Scientist: A lysine at the end of a glycine-rich loop, the kind that usually cradles phosphate, marks this site on an AAA family ATPase.

The target is: MKRLLLLSGPVASGKTSVSAALQELHGFVPISSGYFLRTQLTARNEPLDRHHLQELGDSLDKSTDFSWLIEAVANPAIQDQPAVENWLLDAVRKPRQVELFRVRFGNAVRHVHIVAPEPVLQQRYVVRGTADLNEYLASVAHPNEQSARSLSDLADKVLDTHMYSPFQIAGQIMEIWEM

The starting minibinder is: MMTLAELKEIRDELFENVKTEEEYQEALEAFVKALRRYRRENGLEQYDEKTLLEIFLAYYNGYYY

Backbone model:
Amino acid sequence: MKRLLLLSGPVASGKTSVSAALQELHGFVPISSGYFLRTQLTARNEPLDRHHLQELGDSLDKSTDFSWLIEAVANPAIQDQPAVENWLLDAVRKPRQVELFRVRFGNAVRHVHIVAPEPVLQQRYVVRGTADLNEYLASVAHPNEQSARSLSDLADKVLDTHMYSPFQIAGQIMEIWEM
Amino acid sequence: MMTLAELKEIRDELFENVKTEEEYQEALEAFVKALRRYRRENGLEQYDEKTLLEIFLAYYNGYYY
């Protein structure tokens, strides 16, 4: 492994488009925390709905001191595919998670926070996401979303998807390892 | 003409009691088709299925995963 990208940002900030561009242009392989959580719920014969996923993630944060993303998700994925050089994870939402990744993987780690202006985020969520304003406001108010938004203070770079295309942002991200 | 409330009911029904990864992927595909139909019937901007999937996943990113 040469590169581990931690990608954070508000809901509707364009993280998914940036992730897709990195996969297409630079051979990044995504690490899926969602797949892991769904697998755990399936083994428990519990529903794979939003509520159960959030509860399990919060419970794991508590019971593992936030280390489950590294120990149960990232490490197994990387070990299973040792030839893959570039990895990305867009599930970090808390400063403790970012800190633990930096300690574990050292100089391979870069953290990028993706943003857009608040009116753009709202418009994307409501218009593109087929949701009403109350759903957007509820999403923004969630403690995990507020924590994820705060990660800009820790990031190696903050990049705006209203100013730059996903392909341009992917290129700028690659430059962070050359600094 | 499909309303937003009807689309939300379809979402809730498709993901209710989904317990396996296979059921999850089936529900996701079915919802993307319903979202395309809703947007077409309401004169909203048309997107291909890849883009509609990204829109749905962005909504899920607001909840952990």
């Amino acid at each position: 492994m040469k590169r581990l990208l931690l990608l954070s940002g508000p809901v509707a900030s364009g993280k998914t488009s940036v992730s897709a561009a990195l996969q297409e242009l630079h051979g990044f392989v995504p690490i899926s925390s969602g797949y892991f959580l769904r697998t755990q719920l399936t083994a428990r014969n519990e529903p794979l709905d939003r509520h159960h996923l959030q509860e399990l993630g919060d419970s794991l944060d508590k019971s593992t001191d936030f280390s489950w993303l590294i120990e149960a998700v990232a490490n197994p994925a990387i070990q299973d595919q040792p030839a893959v050089e570039n990895w990305l994870l867009d599930a970090v939402r808390k400063p403790r998670q970012v800190e633990l990744f930096r300690v574990r993987f050292g100089n391979a780690v870069r953290h990028v926070h993706i943003v857009a202006p608040e009116p753009v985020l709202q418009q994307r969520y409501v218009v593109r996401g087929t949701a009403d304003l109350n759903e957007y406001l509820a999403s923004v108010a969630h403690p995990n979303e507020q924590s994820a938004r705060s990660l800009s203070d820790l990031a190696d770079k903050v990049l705006d998807t209203h100013m730059y295309s996903p392909f341009q942002i992917a290129g700028q991200i690659m430059e962070i390892w050359e600094m | 003409m499909m309303t937003l409330a009807e689309l939300k009911e379809i979402r809730d029904e498709l993901f209710e009691n989904v317990k396996t990864e296979e059921e999850y992927q089936e529900a996701l595909e079915a919802f993307v088709k319903a979202l395309r139909r809703y947007r077409r019937e309401n004169g909203l901007e048309q997107y291909d299925e890849k883009t509609l999937l990204e829109i749905f996943l962005a909504y899920y990113n607001g909840y952990y995963y």

Colleague: All structures and rankings here are computed, with no experiment behind them. Each round changes the best design so far and is compared with it.

Scientist: What happens with binder Ala58 to Asp, in helix 3?

Colleague: The design ranks higher, and the change stays. Alanine hardly reaches the target, whereas aspartate hydrogen bonds to the backbone of target Gly14 and Lys15. Its carboxylate probably stands in for phosphate.

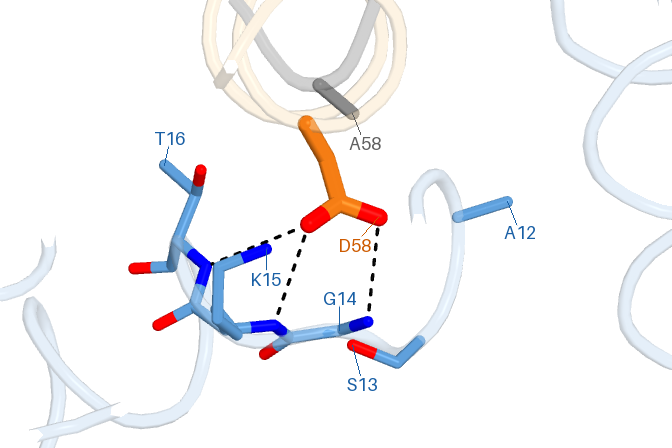
Ala58 to Asp beside target residues Ala12 to Thr16, with the old side chain gray, the new orange and the target blue. The close-ups each come from a single predicted structure, whose polar contacts are dashed; the text counts only contacts that most of the models share.

Scientist: And Leu4 to Lys, Phe31 to Leu and Tyr59 to Asp?

Colleague: Higher again, so all three carry forward, sharing the credit. In helix 1, Lys4 trades packing for hydrogen bonds to the backbone of target Val126, Gly129 and Ala131. Asp59 keeps contact with target Tyr125 and adds a salt bridge to Arg50. Position 31, in helix 2, still only grazes the target.

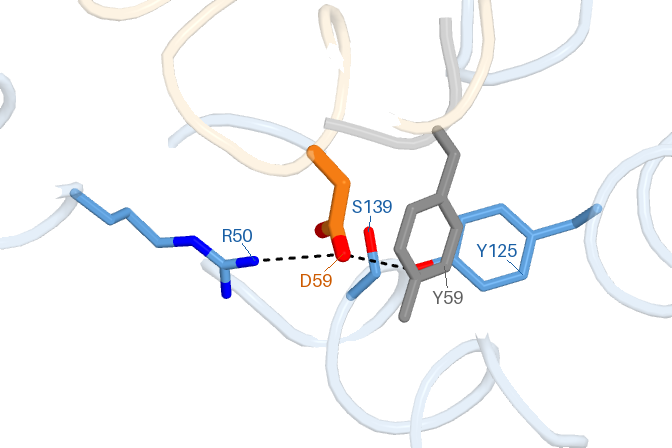
Tyr59 to Asp near target Arg50 and Tyr125.

Scientist: What about Ile55 to Met with Tyr65 to Phe, at the binder's tail?

Colleague: That ranks lower. Met55 loses isoleucine's packing against target Ala12, Arg124 and Tyr125, and Phe65 leaves tyrosine's place by target Ser33 and Arg93. The binder shifts, breaking Lys4's backbone bonds. Either change could be responsible.

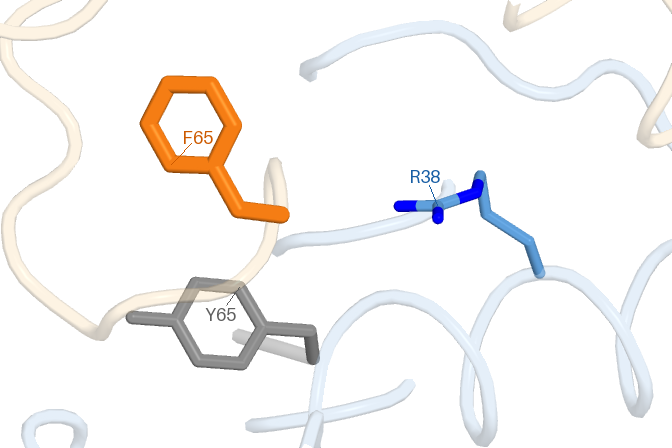
Tyr65 to Phe near target Arg38.

Scientist: Suppose Tyr65 to Phe comes with Glu54 to Leu.

Colleague: The pair ranks far lower, with no reliable placement to interpret. Glu54, in helix 3, normally rests on target Thr16 and pairs with Arg128, polar surroundings that may suit leucine poorly.

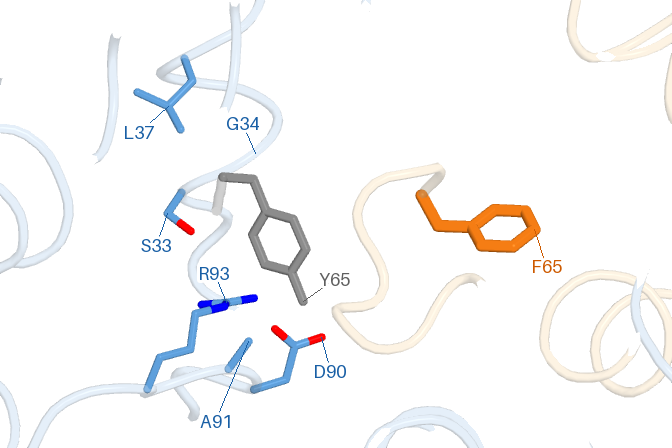
Tyr65 to Phe, overlaid on the earlier pose, near target Ser33, Gly34 and Arg93.

Scientist: How do Glu21 to Phe and Leu31 to Tyr fare in helix 2?

Colleague: Much lower, again without a dependable pose. Phenylalanine cannot replace Glu21's salt bridge to target Arg38, though the bulkier residue at 31 could also matter.

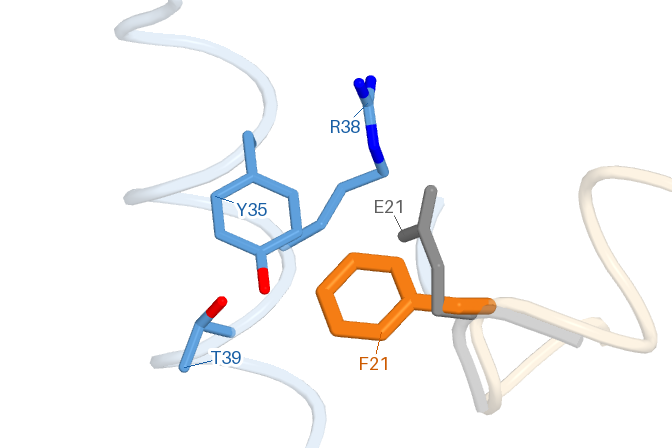
Glu21 to Phe near target Tyr35 and Arg38.

Scientist: And Leu35 to Arg, in the same helix?

Colleague: It ranks about level and is not kept. Arginine preserves the packing on target Thr130 and bonds to the Arg128 backbone, but binder Arg39 loses its bond to target Val127. Gains and losses may cancel.

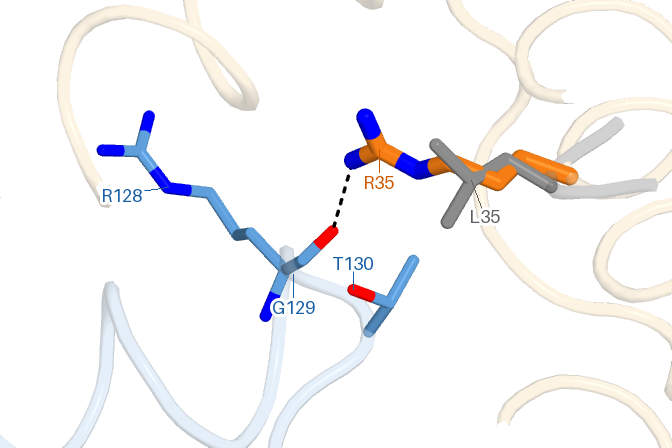
Leu35 to Arg near target Arg128, Gly129 and Thr130.

Scientist: Next, Glu54 to Leu, Phe56 to Leu and Tyr65 to Phe?

Colleague: The ranking falls far lower. Leu54 holds none of glutamate's contacts, and neither residue at 56 steadily touches the target. In the shifted pose, Phe65 bonds to target Ser32 through its backbone, and Lys4's backbone bonds disappear.

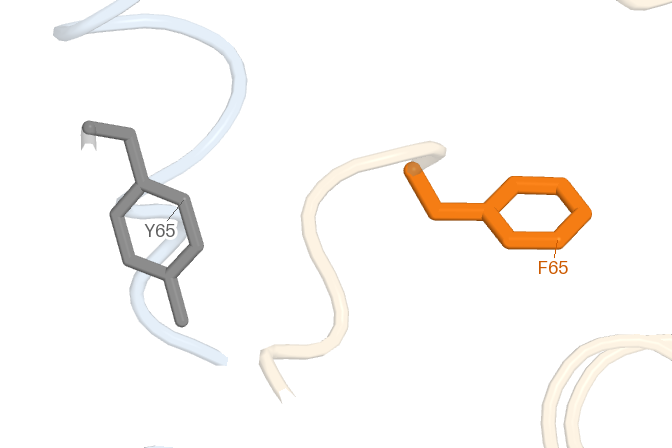
Tyr65 to Phe, with no target residue close enough to draw.

Scientist: What of Lys4 to Leu with Lys19 to Tyr, in the binder's first loop?

Colleague: Together they rank lower. Leucine packs on target Gly129 to Ala131 but has no amine to bond with their backbone. Tyr19 retains lysine's backbone bond to target Thr42, yet the binder moves and its Lys8 loses a salt bridge to target Asp132.

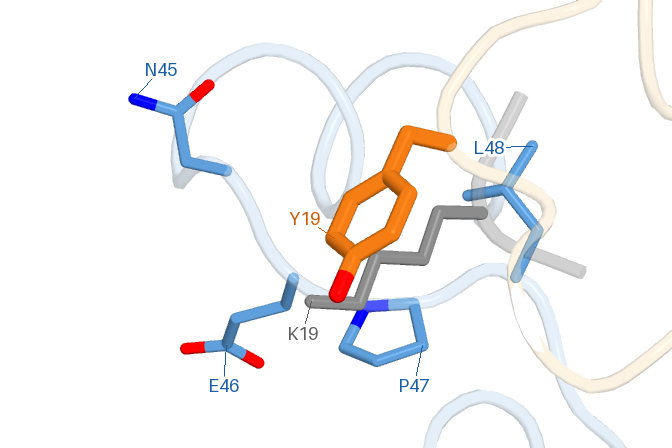
Lys19 to Tyr beside target Asn45 to Leu48.

Scientist: What if the charges stay, with Lys4 to Arg and Arg11 to Lys?

Colleague: This ranks lower too. Arg4 reaches target Val126 and Ala131 but misses Gly129. Lys11 gives up arginine's hydrogen bond to target Thr130 and salt bridge to Glu135. Side-chain shape apparently matters as well as charge.

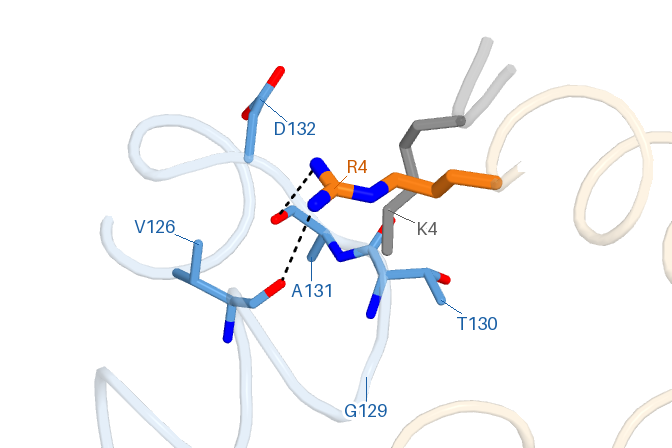
Lys4 to Arg near target Val126 and Gly129 to Asp132.

Scientist: And Lys19 to Glu, Tyr24 to Phe and Tyr65 to Glu?

Colleague: They rank far lower. The binder adopts another pose, with position 24, in helix 2, leaving target Arg38 for a patch around Leu25 and Phe167. Glu19 and Glu65 lose their predecessors' contacts. No single change can be blamed.

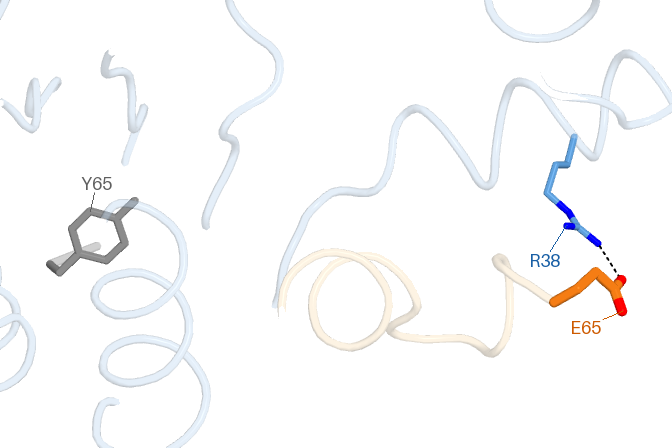
Tyr65 to Glu near target Arg38.

Scientist: How about just Phe56 to Leu and Tyr65 to Phe?

Colleague: That pair ranks higher and becomes the best design so far. Leu56 only brushes target Thr130, and Phe65 leaves the Ser33 patch to graze target Arg38, so these contacts don't explain the gain. The same pair ranks far lower with Glu54 to Leu added, which isolates that change as harmful. Glu54's bridge to target Arg128 vanishes here too, so its value probably lies elsewhere.

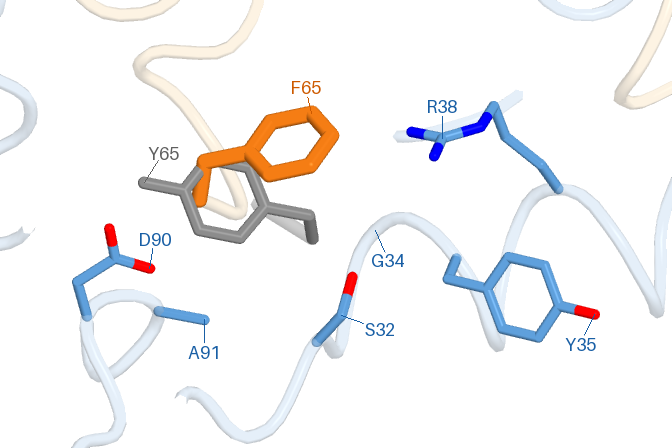
Tyr65 to Phe near target Gly34, Tyr35 and Arg38.

Scientist: What follows from Val18 to Leu and Asp58 to Arg?

Colleague: A lower rank. Loop residue 18 keeps its backbone bond and packing with target Leu48. Arg58, however, merely rests on target Val11, abandoning aspartate's bonds along Ala12 to Thr16 and its salt bridge to Lys15. A positive charge likely clashes with this anion-binding loop.

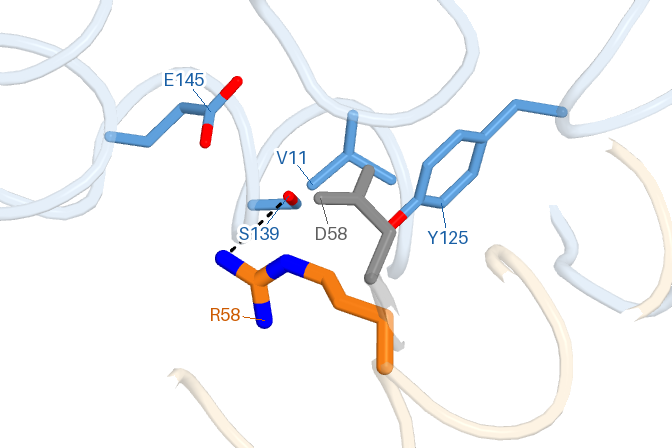
Asp58 to Arg near target Val11 and Tyr125.

Scientist: And Lys19 to Tyr alone?

Colleague: It ranks lower by itself. The ring packs along target Asn45 to Pro47 but loses lysine's bond to the Asn45 backbone. The binder shifts and its Arg11 releases target Thr130 and Glu135, so the cost may spread across the interface.

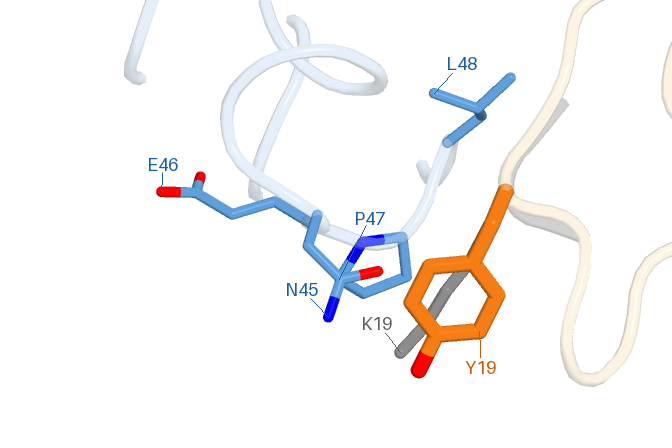
Lys19 to Tyr near target Asn45, Glu46 and Pro47.

Scientist: What about Lys19 to Ala, Leu35 to Gln and Tyr60 to Asp?

Colleague: These rank much lower, despite new polar contacts. Gln35 swaps packing on target Gly129 for a bond to the Arg128 backbone, and Asp60, in helix 3, pairs with target Arg50, which tyrosine only skims. Ala19 keeps just the backbone bond to target Thr42. Losing lysine's reach may contribute.

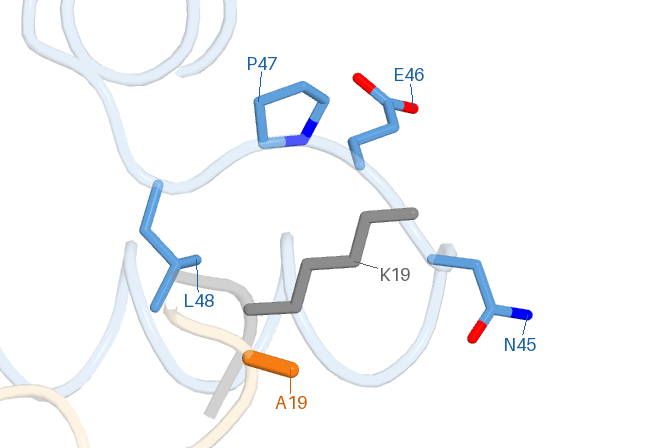
Lys19 to Ala beside target Asn45 to Leu48.

Scientist: And Glu21 to Asp with Lys50 to Tyr?

Colleague: Far lower in rank. Asp21 still pairs with target Arg38, while Tyr50, in helix 3, exchanges a salt bridge to target Glu24 for packing on Thr16, Ser17 and Ala20. Either the shorter acid or the new ring could drive the accompanying shift, which costs Lys4 backbone bonds.

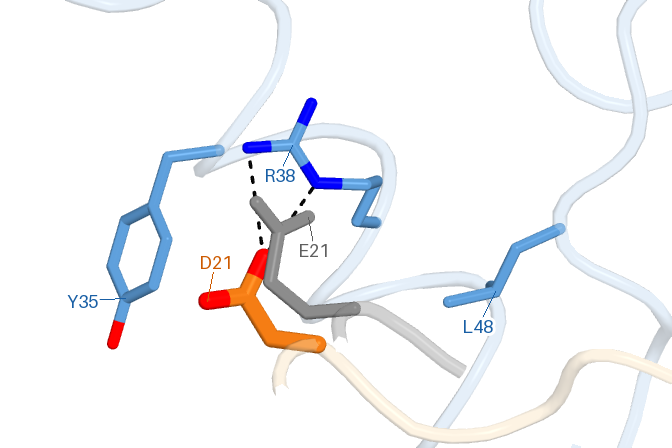
Glu21 to Asp near target Tyr35 and Arg38.

Scientist: How do Asp59 to His and Tyr60 to Phe do?

Colleague: They rank higher, and both stay. His59 loses a backbone bond to target Arg50 but packs on Ala12 as well as Tyr125. Phe60, like tyrosine, scarcely meets target Arg50. The histidine's fit may help, though neither change is tested alone.

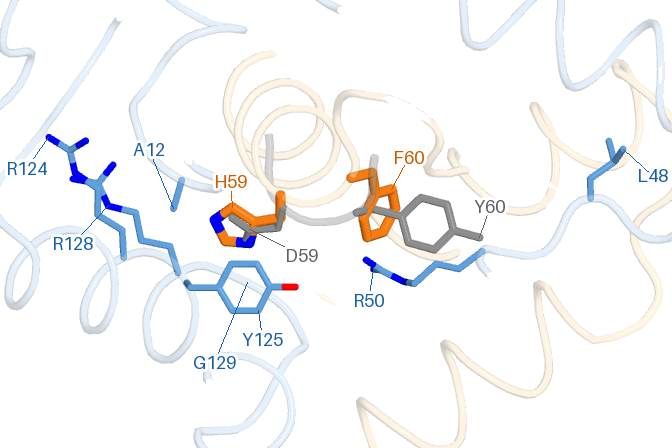
Asp59 to His and Tyr60 to Phe near target Ala12, Arg50 and Tyr125.

Scientist: Which design comes out best overall?

Colleague: That one, which ranks far higher than the start and has a confidently predicted interface. It carries Lys4, Leu31, Leu56, Asp58, His59, Phe60 and Phe65.

Its sequence is: MMTKAELKEIRDELFENVKTEEEYQEALEALVKALRRYRRENGLEQYDEKTLLEILLDHFNGYYF

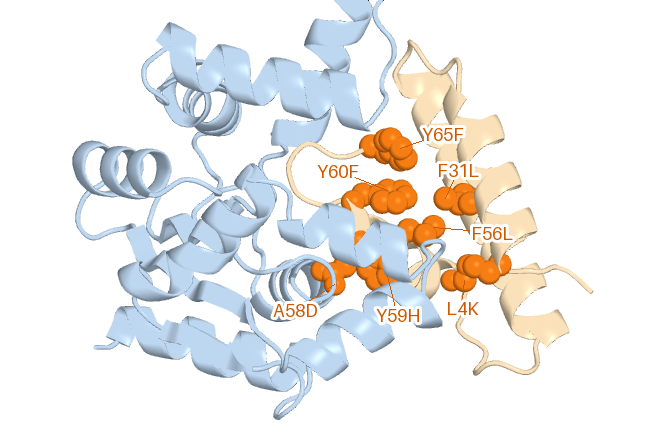
The final complex, with the target pale blue, the binder pale orange and changed side chains as orange spheres.

Scientist: So what does this target want from a binder?

Colleague: The predictions most clearly favor aspartate at binder position 58, bonded into the glycine-rich loop, with Glu54 nearby at target Thr16 and Ser17. They also favor Lys19 against the target's Asn45 loop.

Evidence from combined changes supports Lys4 and Arg11 holding the target's Val126 to Glu135 stretch, Glu21 facing target Arg38, Ile55 packing on target Arg128, and His59 against target Ala12 and Tyr125.

The models argue against leucine at 54, tyrosine at 19 and, probably, a positive charge at 58. Even conservative swaps deserve caution, since a new local contact can come with a shift that undoes several others.